# Nanobody edits against a glycosyl hydrolase family 31 domain

The binder covers a largely hydrophobic surface made of one face of an N-terminal helix, the loop that follows it, and nearby strands. This surface belongs to the target, a bacterial protein containing a glycosyl hydrolase family 31 C-terminal domain. The binder is a 118-residue nanobody, numbered sequentially along its chain, as is the target. All structures and binding outcomes here come from computational prediction, not measurement.

Target sequence: MAHLHEQFSATILQLANESAHTGESIVRHMDYVFPHLGYANIKDQFMLGDSILVAPVLAQGAVTKTIHFPAGNWQGDDGSVVIGPKIAVVNAPIERLPWYRRLK

Starting nanobody: EVQLQESGGGLVQAGGSLRLSCAASGSEFWMFHQGWYRQAPGKQREVVAVIFHTRWWAYVDSVKGRFTISRDNAKNTVYLQMNSLKPEDTAVYYCNVYDARIPDMGEWGKGTLVTVSS

The predicted pose of the binder on its target:
Amino acid sequence: MAHLHEQFSATILQLANESAHTGESIVRHMDYVFPHLGYANIKDQFMLGDSILVAPVLAQGAVTKTIHFPAGNWQGDDGSVVIGPKIAVVNAPIERLPWYRRLK
Amino acid sequence: EVQLQESGGGLVQAGGSLRLSCAASGSEFWMFHQGWYRQAPGKQREVVAVIFHTRWWAYVDSVKGRFTISRDNAKNTVYLQMNSLKPEDTAVYYCNVYDARIPDMGEWGKGTLVTVSS
Repeated sequence: MAHLHEQFSATILQLANESAHTGESIVRHMDYVFPHLGYANIKDQFMLGDSILVAPVLAQGAVTKTIHFPAGNWQGDDGSVVIGPKIAVVNAPIERLPWYRRLK
Repeated sequence: EVQLQESGGGLVQAGGSLRLSCAASGSEFWMFHQGWYRQAPGKQREVVAVIFHTRWWAYVDSVKGRFTISRDNAKNTVYLQMNSLKPEDTAVYYCNVYDARIPDMGEWGKGTLVTVSS
């Protein structure tokens, strides 16, 4: 848990430094990272770099989130593992920002 | 499209403090990623601090313990509190914000100059 938080911060700084030089976004659309998989219209989840999926809850009062997972093993901020490709509903209590790191 | 305006720069003595502001307009400011960057004369632009959502932030090592990034969602404004300023902090400071609902690149402000004299 604490290990994932520290690695997340390091990844954010690396991407921010790259963005400072290249102008490319730290936040990447799902379709940018995973082209040709039907993600072009997804507006409520996105990637940080190539390996971190973030899915904020946008609906007022919602405590679950429907997430489109690409192929791979995805380890969540809550310690769960989701094996894609699939669409899954996850628990998202009000203080949680759902995020998942792609495992090798 | 988001429009950004930085303010709060100026001339300050070493050891002093400044608070930079970055006001965002033109879209909903509920997300997502905001950052402060700086460019010293003759150098490449570098990251200073980033804030992600409401609870996640990171700082480049040279400013840890001295700078604090924060935001006020009601005012669509992100701040950089800069304490214990050093001459090497002299740079033009830029803010950048991303709206996750817009698939294009994030927006850059025009910058605000910070000069720290010894």

At the start, the binder's CDR2 and framework lie along the target helix, from F8 to A20. CDR1 reaches target V27, F46, P56 and L58, while CDR3 meets the target loop around S25. Each design makes one edit to the best design so far and is compared with it.

1. W57->Y changes a CDR2 tryptophan that only grazes target S9. The design scores about the same as the start, and the edit is not kept. Tyrosine is just as marginal a contact, so the choice between these rings appears to matter little.

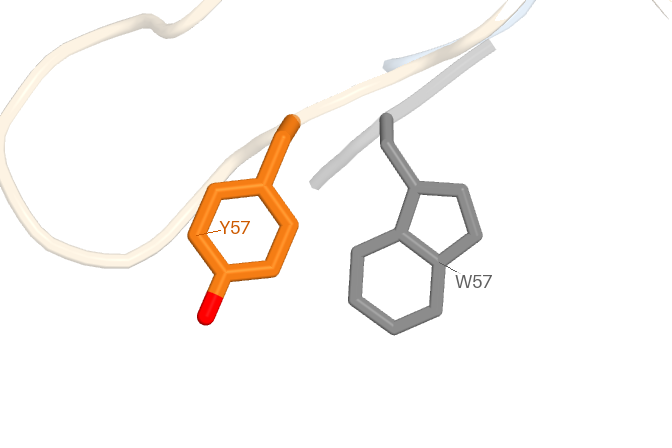
W57->Y is shown with no target residue near enough to draw; in the close-ups, the old side chain is gray, the new one orange and target residues blue. In every panel, a dashed line is a polar contact in that particular model; some don't hold up in repeat predictions, and the text doesn't count them.

2. Y98->E replaces a CDR3 tyrosine resting on target S25 and V27. The design is predicted to bind much more tightly and becomes the best design so far. Glutamate lies against target S25, I26 and V27 and hydrogen-bonds to the backbone of I26 and V27. Its carboxylate probably suits exposed backbone NH groups in this loop better than the aromatic ring does. Elsewhere, binder P103 settles on target V27 and R28, and binder R45 bonds to the backbone of target A20.

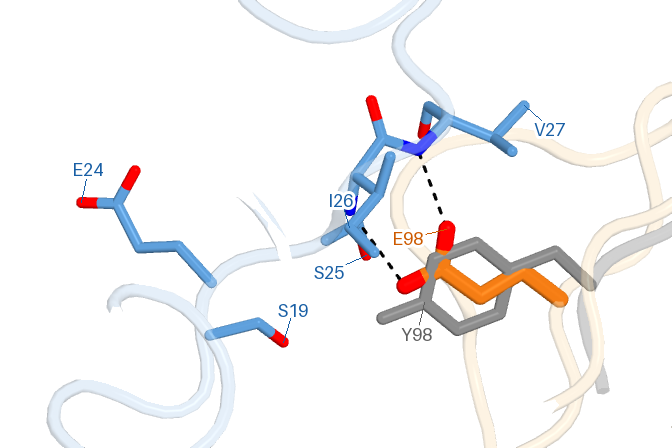
Y98->E is shown with target S19, E24, S25, I26 and V27.

3. M105->R alters a CDR3 methionine that now just brushes target S25. Predicted binding is essentially unchanged, so methionine stays. Arginine also does little more than approach S25, and its charge finds no evident partner.

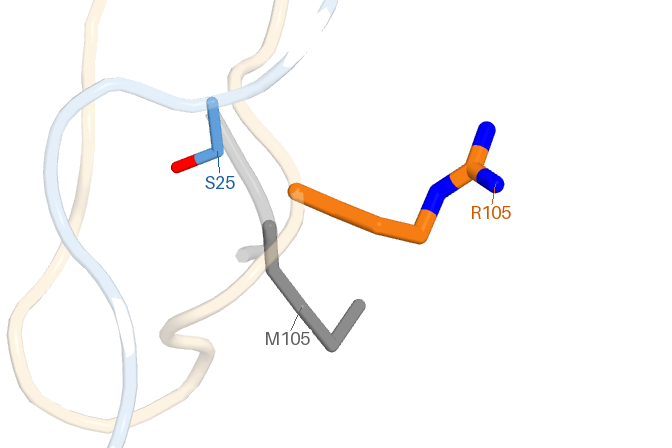
M105->R is shown beside target S25.

4. A100->S adds a hydroxyl to a CDR3 alanine that sits against target F46. The result is level with the best design so far, and the edit is dropped. Serine keeps the contact without forming a hydrogen bond to the target, suggesting that either small residue serves.

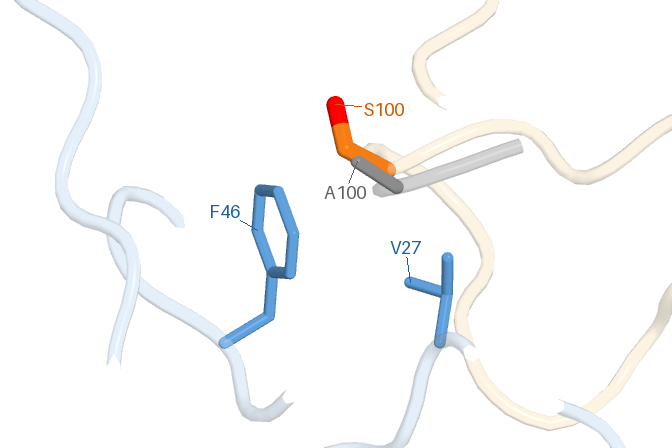
A100->S is shown with target V27 and F46.

5. W56->Y swaps the CDR2 tryptophan lying on target F8, L97 and W99. This design scores above the best design so far and takes its place, carrying E98 with it. Tyrosine retains those contacts, reaches target H5, and hydrogen-bonds to both H5 and W99. The likely advantage is a ring that still covers hydrophobic surface while placing a hydroxyl between polar partners. The gain comes even though the contacts that binder P103 and R45 made in design 2 are lost.

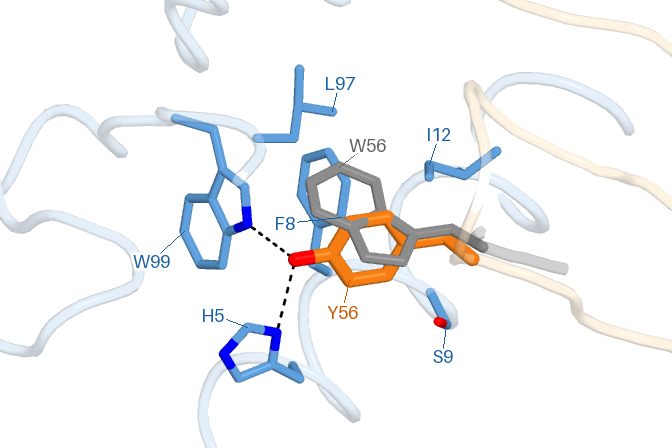
W56->Y is shown with target H5, F8, S9, I12, L97 and W99.

6. Y59->A removes a CDR2 ring that has only a glancing contact with target L13. The design is predicted to bind more weakly, and tyrosine is retained. Alanine makes the same faint contact, so the contacts do not explain the decline.

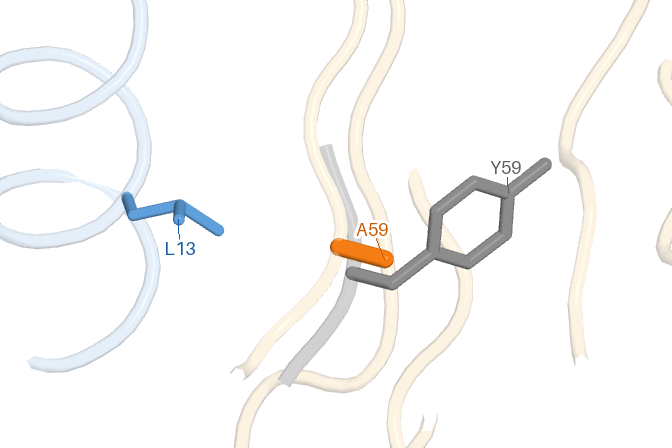
Y59->A is shown beside target L13.

7. E98->M replaces the CDR3 glutamate that bonds to the backbone of target I26 and V27. It scores below the best design so far and is set aside. Methionine still touches target S25 and I26, but loses V27 and the hydrogen bonds. Since it is similar in length to glutamate, the result suggests that the polar tip matters more than simply filling the space.

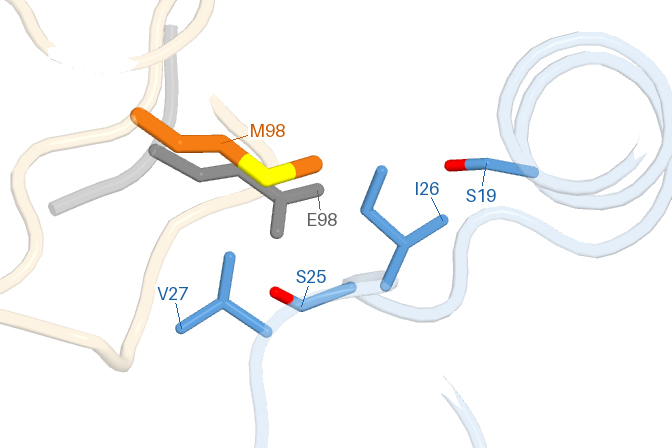
E98->M is shown with target S19, S25, I26 and V27.

8. A58->Y enlarges a CDR2 alanine nestled against S9 and L13 of the target helix. Predicted binding is much weaker, and alanine stays. Tyrosine meets target S9 and I12 but leaves L13, while binder Y56 stops packing against target W99. A large ring probably does not fit this close to the helix without disturbing its neighbors.

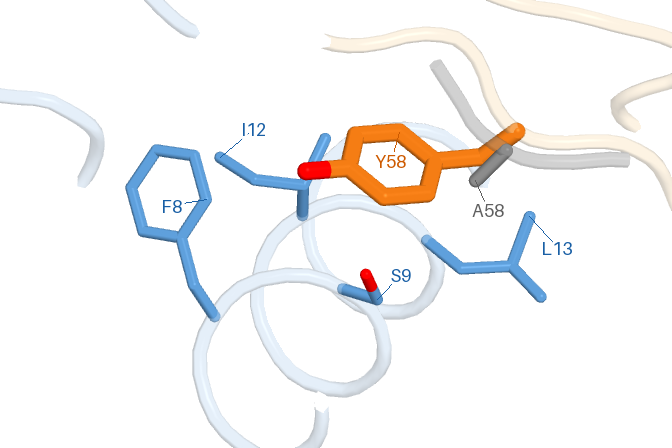
A58->Y is shown with target F8, S9, I12 and L13.

9. Y56->K replaces the CDR2 tyrosine that bonds to target H5 and W99 and also touches F8 and L97. The design scores far below the best design so far and is not kept. Lysine holds on to F8 alone, and binder F52 loses target F46 and L97. A flexible, charged chain seems a poor substitute for both the flat ring and its hydroxyl.

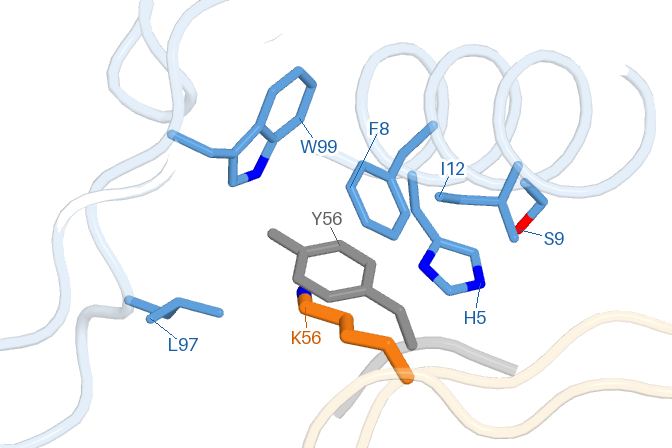
Y56->K is shown with target H5, F8, S9, I12, L97 and W99.

10. H33->N changes a CDR1 histidine in contact with target I26. There is no clear change in predicted binding, so histidine remains. Asparagine only skims target I12, I26 and V27. These neighbors are all aliphatic, which may be why trading one polar side chain for another achieves little.

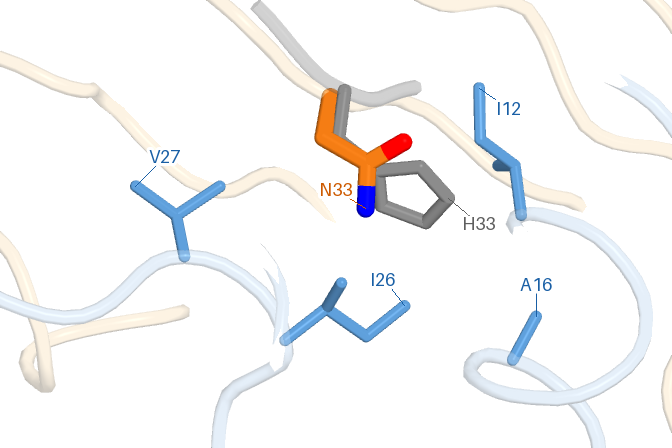
H33->N is shown with target I12, A16, I26 and V27.

11. Y56->F removes just the hydroxyl from the CDR2 tyrosine that hydrogen-bonds to target H5 and W99. The design is predicted to bind more weakly, and tyrosine is kept. Phenylalanine lies on target H5, F8 and S9, with no hydrogen bonds and no contact with L97 or W99. This comparison points to the hydroxyl as a real contributor in the model, perhaps also by holding the ring toward W99.

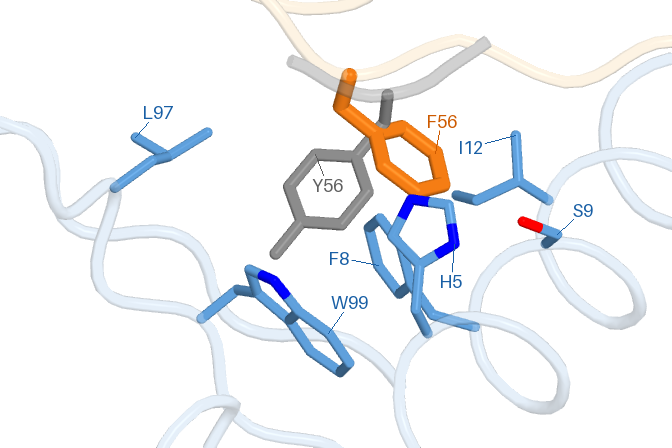
Y56->F is shown with target H5, F8, S9, I12, L97 and W99.

12. A58->F puts a nonpolar ring in place of the CDR2 alanine facing target S9 and L13. It scores far below the best design so far and is discarded. Phenylalanine touches target S9, I12 and L13, yet binder Y56 again loses its packing on target W99. With both rings faring so poorly here, bulk is a likelier cause than the hydroxyl in design 8. Touching more of the helix does not by itself improve the fit.

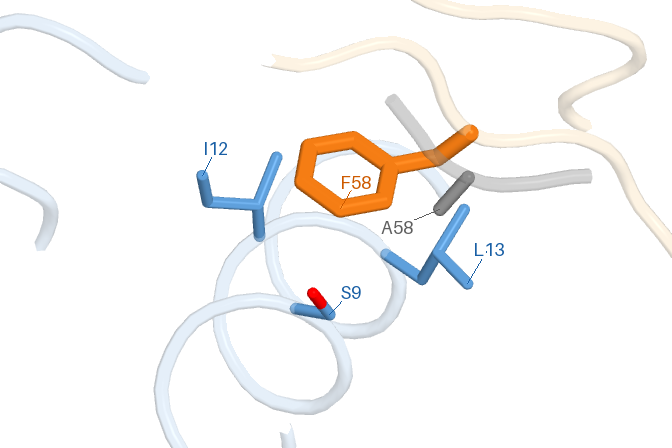
A58->F is shown with target S9, I12 and L13.

13. F52->Y adds a hydroxyl to a CDR2 phenylalanine surrounded by target F8, I12, F46, L48, V54 and L97. Weaker binding is predicted, so phenylalanine stays. Tyrosine keeps only I12 and L48 and makes no hydrogen bond to the target. The group that helps at binder position 56 is probably a burden in this hydrophobic pocket, where it finds no partner.

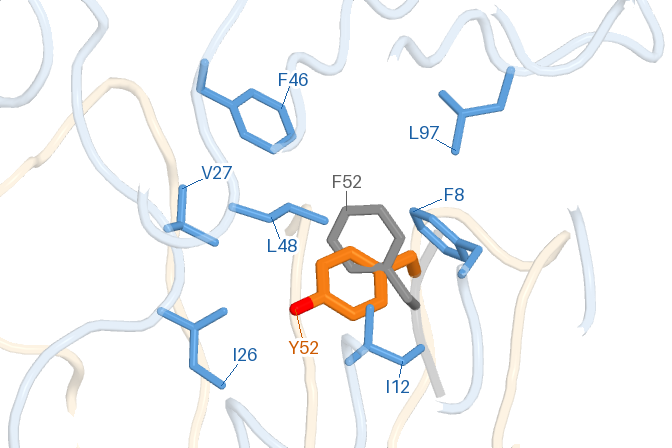
F52->Y is shown with target F8, I12, I26, V27, F46, L48 and L97.

14. H33->L replaces the CDR1 histidine that rests on target I26. The design is predicted to bind more tightly and becomes the best design so far, with L33 joining Y56 and E98. Leucine packs against both I26 and V27 of the target, plausibly matching their aliphatic surface better than histidine or asparagine. CDR3 also gains contacts: binder P103 meets target R28, and binder D104 forms a backbone-to-backbone hydrogen bond with target V27. Binder F32 loses target F46, however, and binder Y56 loses target L97.

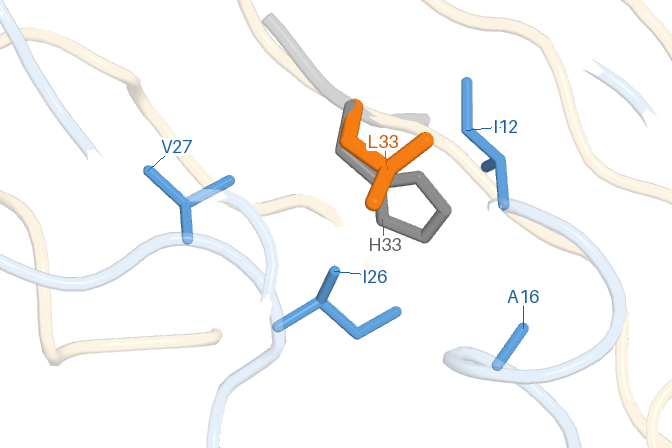
H33->L is shown with target I12, A16, I26 and V27.

15. Y59->A is made again, now with L33 present, on the CDR2 tyrosine that grazes target L13. This time the design scores about even with the best design so far, and the edit is not adopted. Alanine still hardly reaches L13, but binder V60 now packs against it. That may compensate, though the contacts do not settle why the outcome differs from design 6.

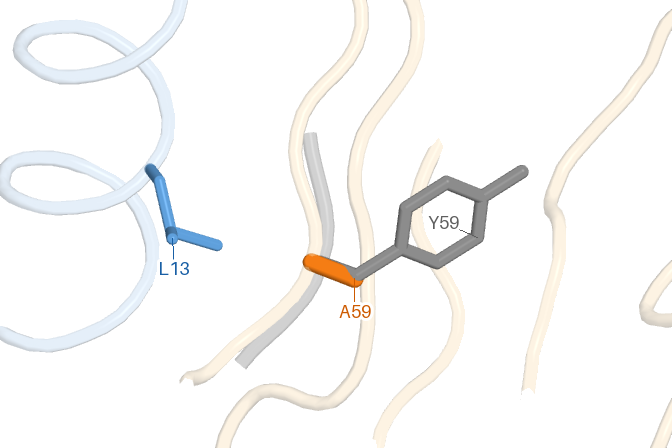
Y59->A in the L33 background is shown beside target L13.

16. Y56->K is also made with L33 present, replacing the CDR2 tyrosine that bonds to target H5 and W99 and touches F8. The design scores below the best design so far, and tyrosine stays. Lysine has no lasting contact with the target. Binder V50 also loses target I12 and L13, and binder F52 loses target F46, suggesting that Y56 helps seat the rest of CDR2.

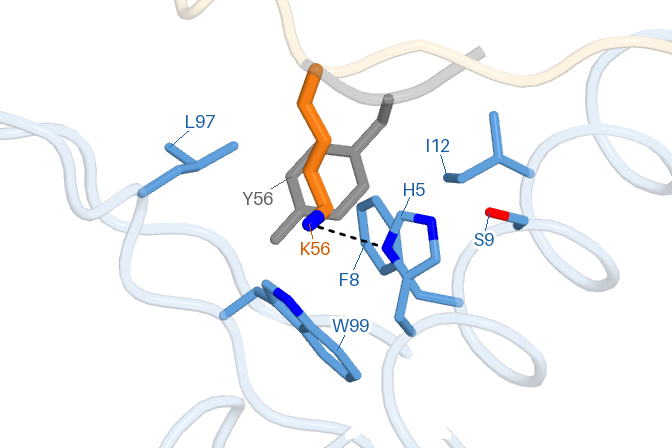
Y56->K in the L33 background is shown with target H5, F8, S9, I12, L97 and W99.

17. A100->P changes the CDR3 alanine beside target F46. Predicted binding holds steady, and the edit is not carried forward. Proline preserves the F46 contact, as serine does, so this position appears to accept several compact residues.

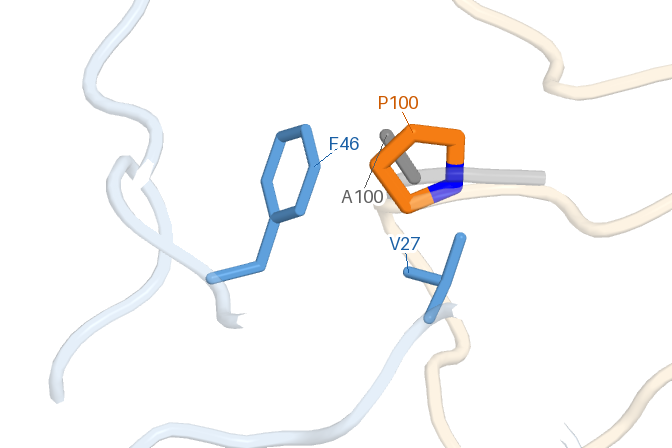
A100->P is shown with target V27 and F46.

18. D104->R reverses the charge of a CDR3 aspartate that touches target Y32 and bonds through its own backbone to target S25 and V27. The design scores much the same as the best design so far, which stays in place. Arginine only brushes S25, binder P103 loses target R28 and H29, and binder Y56 loses its bond to target H5. The contacts do not explain why these losses cost so little.

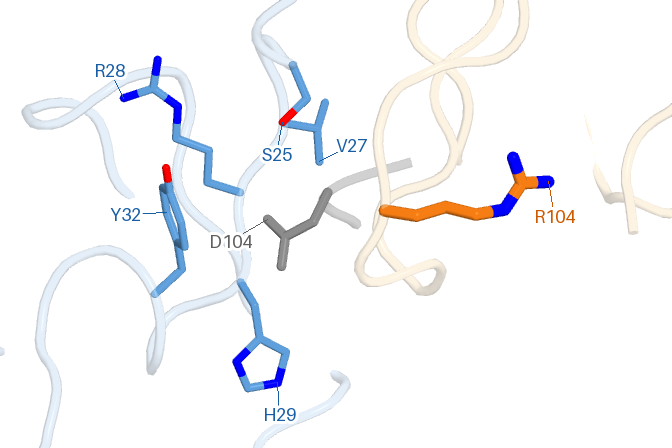
D104->R is shown with target S25, V27, R28, H29 and Y32.

The best design overall is design 14, which carries H33->L/W56->Y/Y98->E. It scores far above the starting nanobody, and its interface is predicted with confidence.

Final nanobody: EVQLQESGGGLVQAGGSLRLSCAASGSEFWMFLQGWYRQAPGKQREVVAVIFHTRYWAYVDSVKGRFTISRDNAKNTVYLQMNSLKPEDTAVYYCNVEDARIPDMGEWGKGTLVTVSS

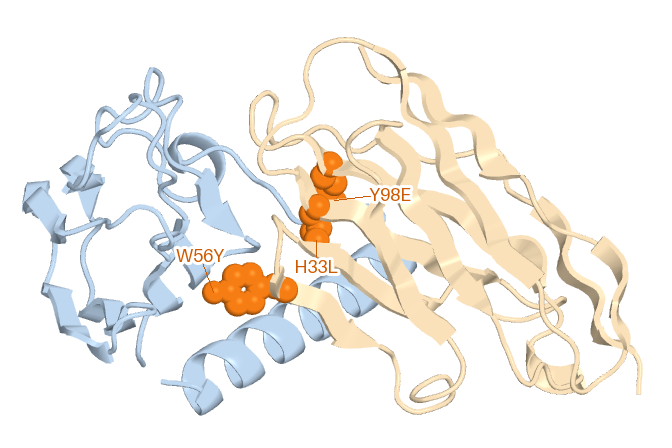
The whole final complex is shown with the target in pale blue, the binder in pale orange, and side chains that differ from the start as orange spheres.

Against this target, the predictions favor hydrophobic packing with precisely placed hydrogen bonds. The target's S25–V27 loop takes both: glutamate at binder position 98 bonds to its backbone, while leucine at 33 covers the I26 and V27 side chains. The pocket around target F8, I12, F46 and L48 favors phenylalanine at binder position 52. At its edge, binder position 56 does best with tyrosine, whose hydroxyl reaches target H5 and W99. Binder position 58 favors a small side chain, alanine, against the helix. Binder Y37, V47 and V50 cover more of that helix, but their preferences are untested.

The predictions argue against bulky rings at binder position 58, an added hydroxyl at 52, lysine or phenylalanine at 56, and tyrosine or methionine at 98. The edits tried at 57, 100, 104 and 105 make little difference, while removing the ring at 59 is harmful or neutral depending on the rest of the binder.